# Antibody variants against a Deinococcus DUF952 protein

The target, a DUF952 domain-containing protein from Deinococcus: MTHITTPAAWAAAQRAGVYSAPSMEMQGFIHLSAPAQVIGVANFLYAGQSGLLLLVIDPAKLRAELRWEEYEPGSPHFPHLYGPLNLDAVTEVLPFEAGADGRFELPARLRS

The starting antibody Fv: VH: EVQLVQSGAEVKKPGASVKVSCKASGYNFTLKAMHWVRQAPGQGLEWIGGIFVFYGFPYYRRKFQGRVTMTADTSTSTVYMELSSLRSEDTAVYYCARSNLRTPPPKFALHYWGQGTLVTVSS VL: DVQVTQSPSSLSASVGDRVTITCRSSQSLYRFNVRITVSWYLHKPGKAPQLLIYDISSRASGVPDRFSGSGSGTDFTLTISSLQPEDFATYYCLQAHNQGETFGQGTKVEIK

Computed backbone of the complex, before any changes:
Amino acid sequence: MTHITTPAAWAAAQRAGVYSAPSMEMQGFIHLSAPAQVIGVANFLYAGQSGLLLLVIDPAKLRAELRWEEYEPGSPHFPHLYGPLNLDAVTEVLPFEAGADGRFELPARLRS
Amino acid sequence: EVQLVQSGAEVKKPGASVKVSCKASGYNFTLKAMHWVRQAPGQGLEWIGGIFVFYGFPYYRRKFQGRVTMTADTSTSTVYMELSSLRSEDTAVYYCARSNLRTPPPKFALHYWGQGTLVTVSS
Amino acid sequence: DVQVTQSPSSLSASVGDRVTITCRSSQSLYRFNVRITVSWYLHKPGKAPQLLIYDISSRASGVPDRFSGSGSGTDFTLTISSLQPEDFATYYCLQAHNQGETFGQGTKVEIK
Repeated sequence: MTHITTPAAWAAAQRAGVYSAPSMEMQGFIHLSAPAQVIGVANFLYAGQSGLLLLVIDPAKLRAELRWEEYEPGSPHFPHLYGPLNLDAVTEVLPFEAGADGRFELPARLRS
Repeated sequence: EVQLVQSGAEVKKPGASVKVSCKASGYNFTLKAMHWVRQAPGQGLEWIGGIFVFYGFPYYRRKFQGRVTMTADTSTSTVYMELSSLRSEDTAVYYCARSNLRTPPPKFALHYWGQGTLVTVSS
Repeated sequence: DVQVTQSPSSLSASVGDRVTITCRSSQSLYRFNVRITVSWYLHKPGKAPQLLIYDISSRASGVPDRFSGSGSGTDFTLTISSLQPEDFATYYCLQAHNQGETFGQGTKVEIK
């Protein structure tokens, strides 16, 4: 599992001992992405942004409930975390930058 | 009864910082996020950010990242917003506002508002 | 960031008129399982904003039934079915989504 965030949000999580996102209040869950999904999310929702981080998450270590859900029948399924992200589930924190063409690519460490 | 009481008006010079307080009562302070919204003269409402009080976890509009810090003090039921490197365009009335109860989350809105704090940035 | 455009920027109307204000987001986010939550606020000079409508169409407690909300996707509407003298104010929509919140620029309603 992966999650796109900022250095400021990650620093705040390290101080607080857990990670959360605005979607927890607004939708009741944190958006996660499988590695195959995160580039589509990045290129659409994060276009033009720099200095991002990609959290690599081991789903077996999550304490909150993980659900694969669709918005409506026929829409894509995404992993939704129904609670705060415990920091010990984050196995890597990678720089996540768009290339010279302005498009994100999956970090080489996650390609397989 | 929910009440949000803010600190008094501030006058600051460019380059200074301001710290506005919002004291909450009438509910369990840790169960709700606190949000900050401002209105500059002749302008519309602008969301600055919020803080999950229980976790002490802030989230900011990108425009304000690097200049704003939100903190909570559970012993006094008070949220603080500090804005640094002030400029004349930061002159505004600053409001704290509380979201609804968590359940259900998709019904988010800012139900309760503080009285506002005028911050004036002038030479 | 999601851009939110409110229309019109201002209007003049008589008591008893039907008034319609629109709030449009720059993009639909449903393909990423992001629900846009819309709320509407009334703001008078020297007073704090007042919640009118939440969750697109639900009236807040104590709000008269002449206020109604509707919409879906990227287009949302506040309607005042019969304008009253106390309805002179500036109205704002707030769109909340997985990256935060965005206010429309406001609509000033003036009574003739």

Antibody residues are marked HC (heavy chain) or LC (light chain) and numbered sequentially along each chain; unmarked residues belong to the target. Every structure and effect on binding comes from prediction rather than measurement.

The site centers on a helical stretch carrying Glu25 and Met26. HC His35, HC Tyr59 and HC Ser99 hydrogen-bond to Glu25, while HC Phe108 covers both residues. To one side, CDR-H2 lies over Ala12, Val18 and Ser20. To the other, CDR-L1 meets hydrophobic Phe44 and Leu45 and the rings of Tyr71, Phe78 and His80. The starting design is the first incumbent.

## HC Phe57Leu and LC Phe32Met

The variant with HC Phe57Leu and LC Phe32Met is predicted to bind far worse. In the incumbent, HC Phe57 lies across Ala9, Ala12, Ala13, Tyr19 and Ser20, and LC Phe32 against Gly40, Val41, Phe44 and Leu45. Nonaromatic replacements may fill these surfaces less well, but the variant cannot be placed reliably enough to tell.

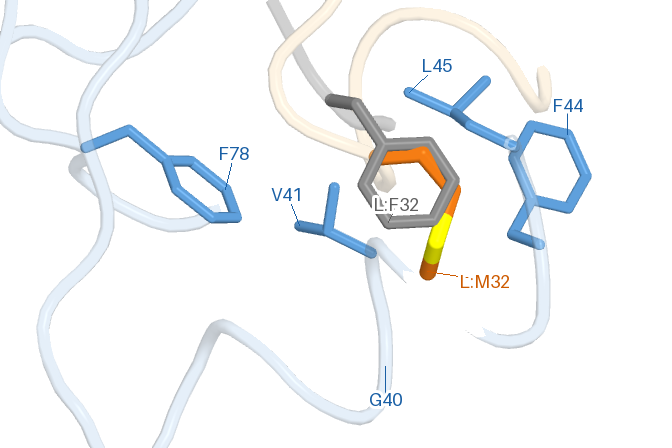
LC Phe32Met beside Gly40, Val41, Phe44 and Leu45, with the old side chain gray, the new one orange and target residues blue. Each close-up shows one of several predicted models, with close polar atoms joined by dashes; the discussion ignores those that don't recur across predictions.

## HC Phe108Lys and LC Asn98Thr

Pairing HC Phe108Lys with LC Asn98Thr is computed to be strongly unfavorable. HC Phe108 normally covers Glu25 and Met26, and LC Asn98 rests against His31. Lysine could pair with Glu25 but probably makes a poor neighbor for methionine. No dependable structure emerges, and either mutation could be responsible.

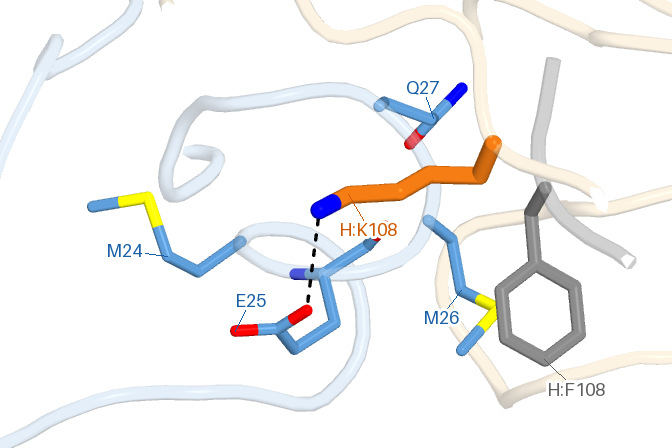
HC Phe108Lys beside Met24, Glu25, Met26 and Gln27.

## HC Ser99Arg

HC Ser99Arg is predicted to strengthen binding and is carried forward. The serine in CDR-H3 offers Glu25 a hydrogen bond; arginine lies against it and forms a salt bridge, the likely source of the gain. Other contacts shift too: HC Phe57 leaves Ala13 and Tyr19, and the backbone of LC Asn33 bonds to His31.

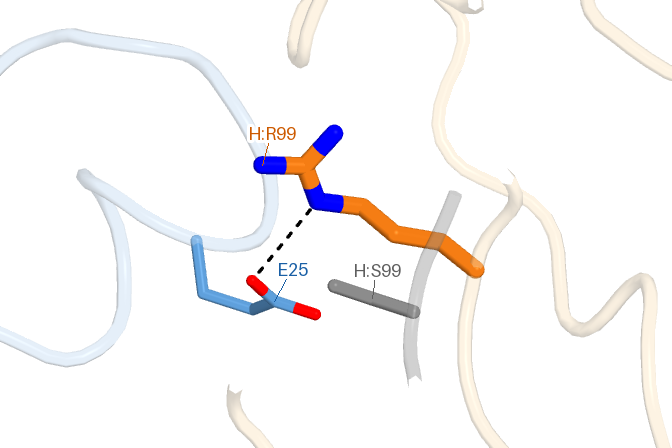
HC Ser99Arg with Glu25.

## LC Asn33Asp

With LC Asn33Asp, the antibody is predicted to bind better, and this variant becomes the incumbent. The CDR-L1 asparagine by now hydrogen-bonds to His31 and His80. Aspartate keeps those bonds and the contact with Phe78, though it loses a bond to the Leu32 backbone. A carboxylate of nearly the same shape plausibly accepts hydrogen bonds from histidine more strongly.

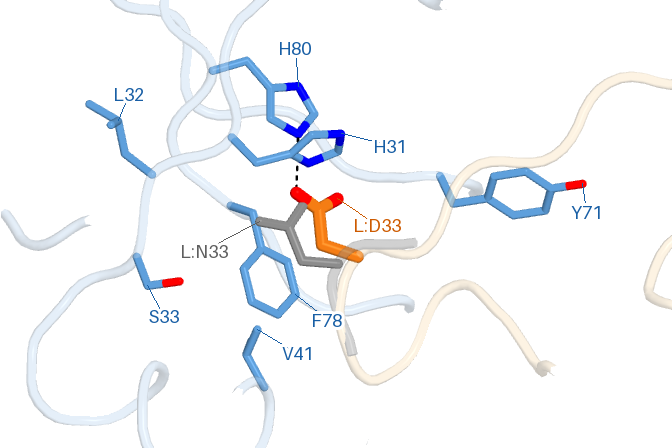
LC Asn33Asp among His31, Leu32, Tyr71, Phe78 and His80.

## HC Phe52Asp and HC Phe57Ile

Together, HC Phe52Asp and HC Phe57Ile are computed to be favorable, and both are kept. HC Asp52 gives up the ring's contacts with Pro22 and Glu25 and only grazes Ser20. HC Ile57 trades Ala9 and Ala12 for Ala16 and Val18, suitable partners for a branched aliphatic group. Farther off, LC Arg31 reaches Phe44 and the LC Phe32 backbone bonds to Tyr71, so the benefit may lie in how the whole Fv settles.

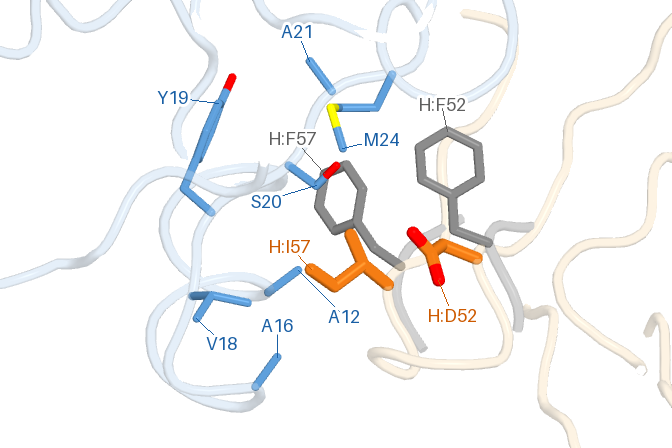
HC Phe52Asp and HC Phe57Ile near Ala12, Ala16, Val18 and Ser20.

## HC Tyr55Met and HC Arg99Trp

HC Tyr55Met with HC Arg99Trp is predicted to weaken binding greatly. Tryptophan cannot replace the salt bridge and scarcely meets Glu25, while HC Met55 sits against Ser20 instead of spanning Val18 and Pro84. Both the missing charge and the missing tyrosine ring may contribute.

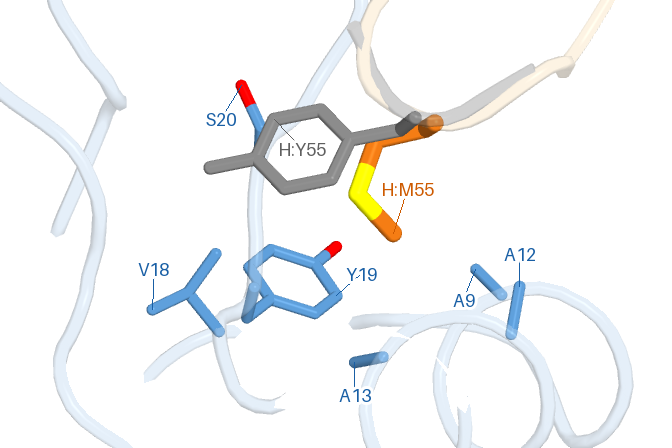
HC Tyr55Met near Val18, Tyr19 and Ser20, with the old binder overlaid on the new pose.

## LC Val34Ile and LC His97Thr

The combination of LC Val34Ile and LC His97Thr is predicted to bind much worse. LC Val34 touches Phe44 and Leu45, whereas isoleucine retains only Leu45. LC residue 97 stays marginal to Met26 and Gln27. Their neighbors LC Arg35 and LC Asn98 lose hydrogen bonds to the Glu70 backbone and Gln27, respectively, suggesting that the loops are disturbed.

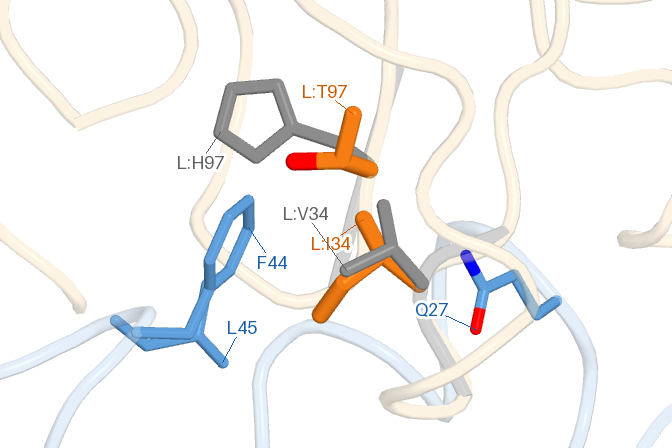
LC Val34Ile and LC His97Thr with Gln27, Phe44 and Leu45.

## HC Phe108Tyr and LC Asn98Ser

A large weakening of binding is predicted for HC Phe108Tyr plus LC Asn98Ser. The first adds a hydroxyl to the ring over Glu25 and Met26; the second shortens a residue that bonds to Gln27 and leans on His31. Crowding or lost reach could explain the result, but the variant's placement is too uncertain to say.

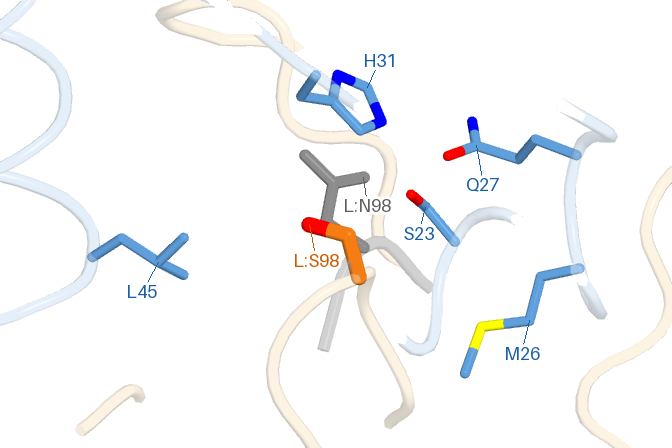
LC Asn98Ser beside Ser23, Met26, Gln27 and His31.

## HC His35Asn and LC Tyr30Asn

HC His35Asn and LC Tyr30Asn are jointly computed to be very unfavorable. HC Asn35 loses the histidine's hydrogen bond to Glu25 and its contact with Met26. LC Asn30 hardly reaches Tyr71 and Glu72, where the tyrosine rests. Asparagine may be too short at either site.

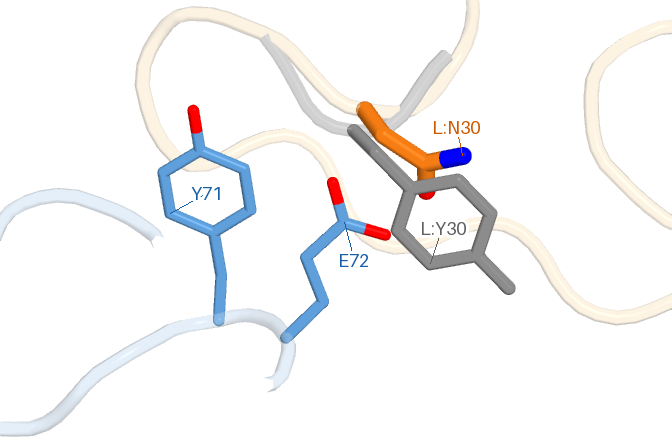
LC Tyr30Asn with Tyr71 and Glu72.

## LC His97Trp and LC Glu101Ile

Introducing LC His97Trp and LC Glu101Ile is predicted to strengthen binding, giving a new incumbent. LC Trp97 only brushes Met26, Gln27 and Leu45. LC Ile101 keeps the contact with Met26, presumably a better match for a hydrocarbon than for a carboxylate. Between them in CDR-L3, LC Asn98 gains a backbone-to-backbone hydrogen bond with Ser23 and LC Gln99 bonds to Tyr46, so some benefit may be indirect.

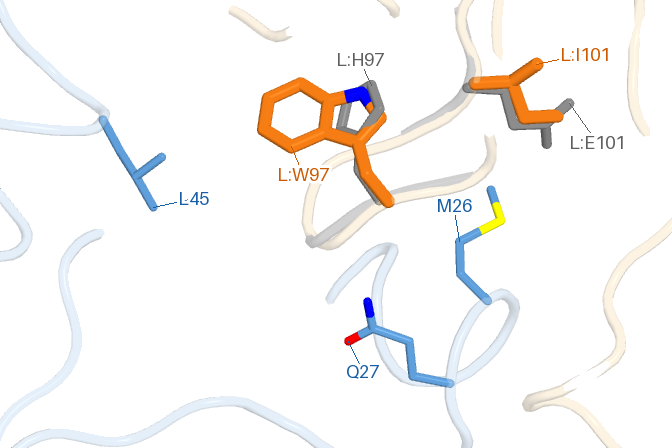
LC His97Trp and LC Glu101Ile near Met26, Gln27 and Leu45.

## LC Arg31Val

LC Arg31Val is predicted to leave binding about the same, and the incumbent stays. Either residue lies against Phe44, which suggests that this contact needs some nonpolar surface but no positive charge.

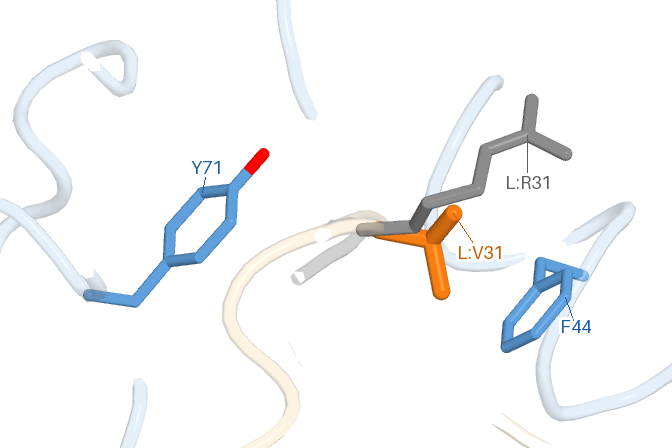
LC Arg31Val with Phe44 and Tyr71.

## HC Pro105Ile

HC Pro105Ile is computed to be roughly neutral and is not kept. The CDR-H3 proline rests on Gln27 and Gly28, while isoleucine finds no consistent partner. That contact apparently contributes little.

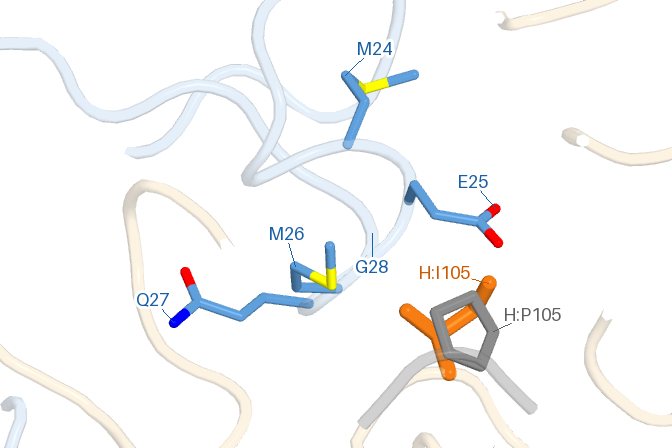
HC Pro105Ile beside the stretch from Met24 to Gly28.

## HC Tyr55Val and LC Gly100Tyr

The variant carrying HC Tyr55Val and LC Gly100Tyr is predicted to bind far worse. HC Val55 loses Pro84 and only skims Val18, which HC Ile57 also leaves. LC Tyr100 makes little contact with Met26 despite its bulk. Lost CDR-H2 packing is a plausible cause, though replacing glycine could also strain CDR-L3.

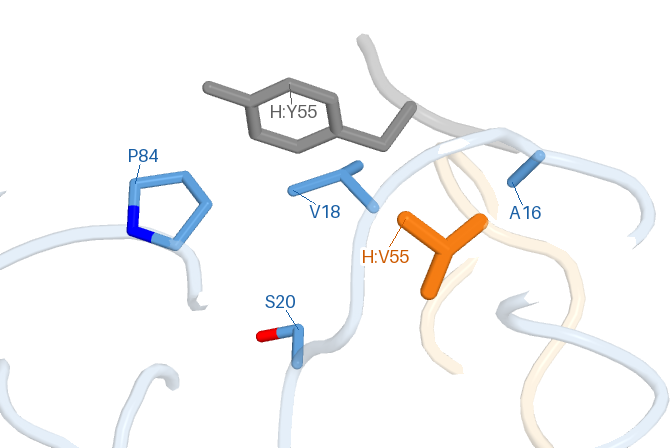
HC Tyr55Val near Ala16, Val18, Ser20 and Pro84.

## LC Tyr30His and LC Asp33Tyr

LC Tyr30His with LC Asp33Tyr is predicted to weaken binding. LC His30 makes only glancing contact with Glu72. LC Tyr33 loses the aspartate's hydrogen bonds to His31 and His80 and its fit against Phe78, probably because the ring is too large for that space.

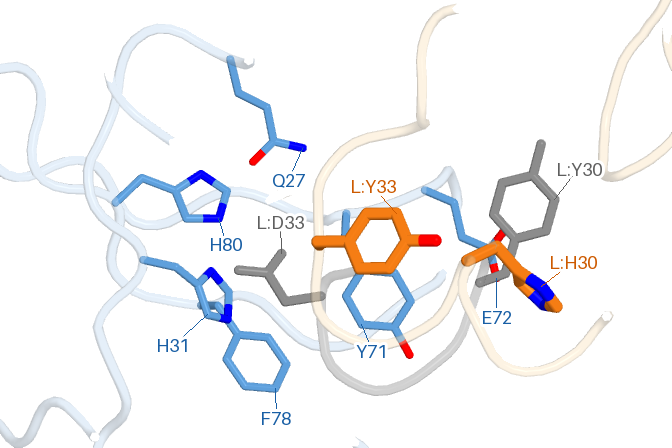
LC Tyr30His and LC Asp33Tyr among His31, Tyr71, Glu72, Phe78 and His80.

## HC Arg99Asn and HC Phe108Ser

The pair HC Arg99Asn and HC Phe108Ser is computed to be unfavorable. The salt bridge to Glu25 disappears, as does the aromatic cover over Glu25 and Met26. Both smaller side chains seem to fall short of the helix.

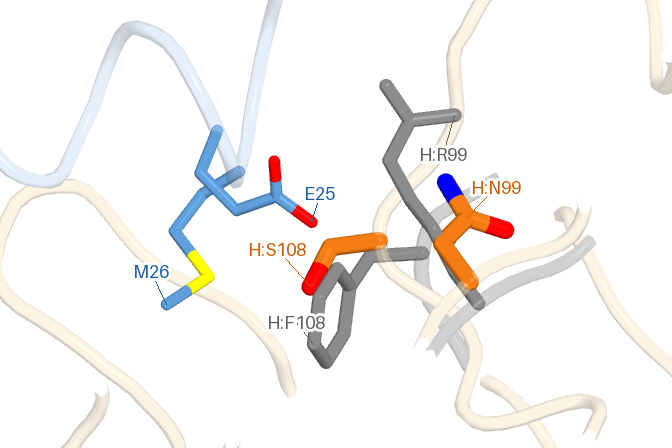
HC Arg99Asn and HC Phe108Ser with Glu25 and Met26.

## HC Tyr55Val and LC Asp33Met

Combining HC Tyr55Val with LC Asp33Met is predicted to weaken binding sharply. HC Val55 holds Val18 but again misses Pro84. LC Met33 meets Leu45 instead of bonding to His31 and His80. Each mutation removes a plausible anchor, and their costs cannot be separated.

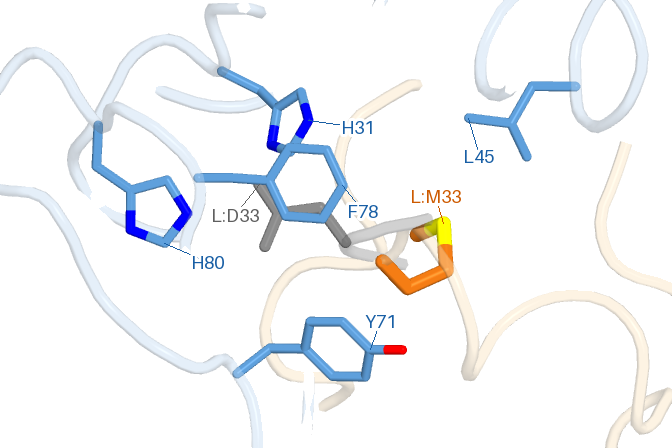
LC Asp33Met near His31, Leu45, Tyr71, Phe78 and His80.

## The best design

The final incumbent: VH: EVQLVQSGAEVKKPGASVKVSCKASGYNFTLKAMHWVRQAPGQGLEWIGGIDVFYGIPYYRRKFQGRVTMTADTSTSTVYMELSSLRSEDTAVYYCARRNLRTPPPKFALHYWGQGTLVTVSS VL: DVQVTQSPSSLSASVGDRVTITCRSSQSLYRFDVRITVSWYLHKPGKAPQLLIYDISSRASGVPDRFSGSGSGTDFTLTISSLQPEDFATYYCLQAWNQGITFGQGTKVEIK

It carries HC Phe52Asp, HC Phe57Ile, HC Ser99Arg, LC Asn33Asp, LC His97Trp and LC Glu101Ile. It is predicted to bind far better than the start, with a confidently modelled interface.

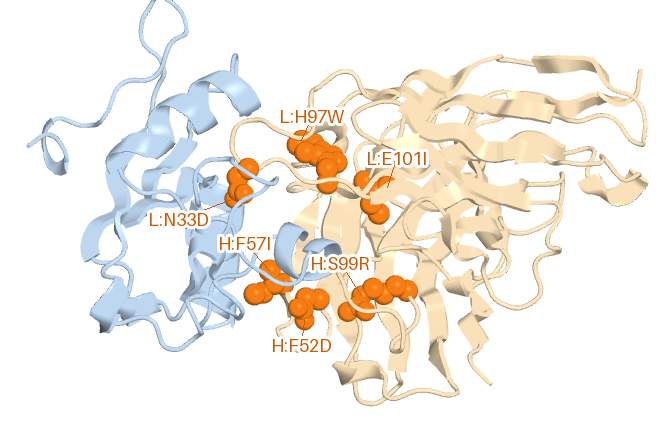
The final complex, with the target pale blue, the binder pale orange and side chains that differ from the start as orange spheres.

## What this target wants

The predictions favor matched polar partners at two places. Glu25 takes a long, positive side chain in HC Arg99, supported by a hydrogen bond from HC His35. His31 and His80 take a compact acceptor in LC Asp33. The arginine and aspartate have the clearest support, since each improves predicted binding as a single mutation.

Around them, the favored surface is largely nonpolar: HC Phe108 and LC Ile101 on Met26, HC Tyr55 across Val18 and Pro84, HC Ile57 on Ala16 and Val18, and LC Phe32 and LC Val34 along the Phe44 helix. LC Asn98 adds hydrogen bonds to Ser23, Gln27 and His31. These preferences are less certain because they rest on paired mutations.

LC residue 31 tolerates valine, and HC residue 105 isoleucine. The predictions argue against removing the charge that faces Glu25, putting bulk between the target's histidines, or shrinking the aromatics at HC positions 55 and 108. Not every ring is needed, however: the best design does without those at HC positions 52 and 57.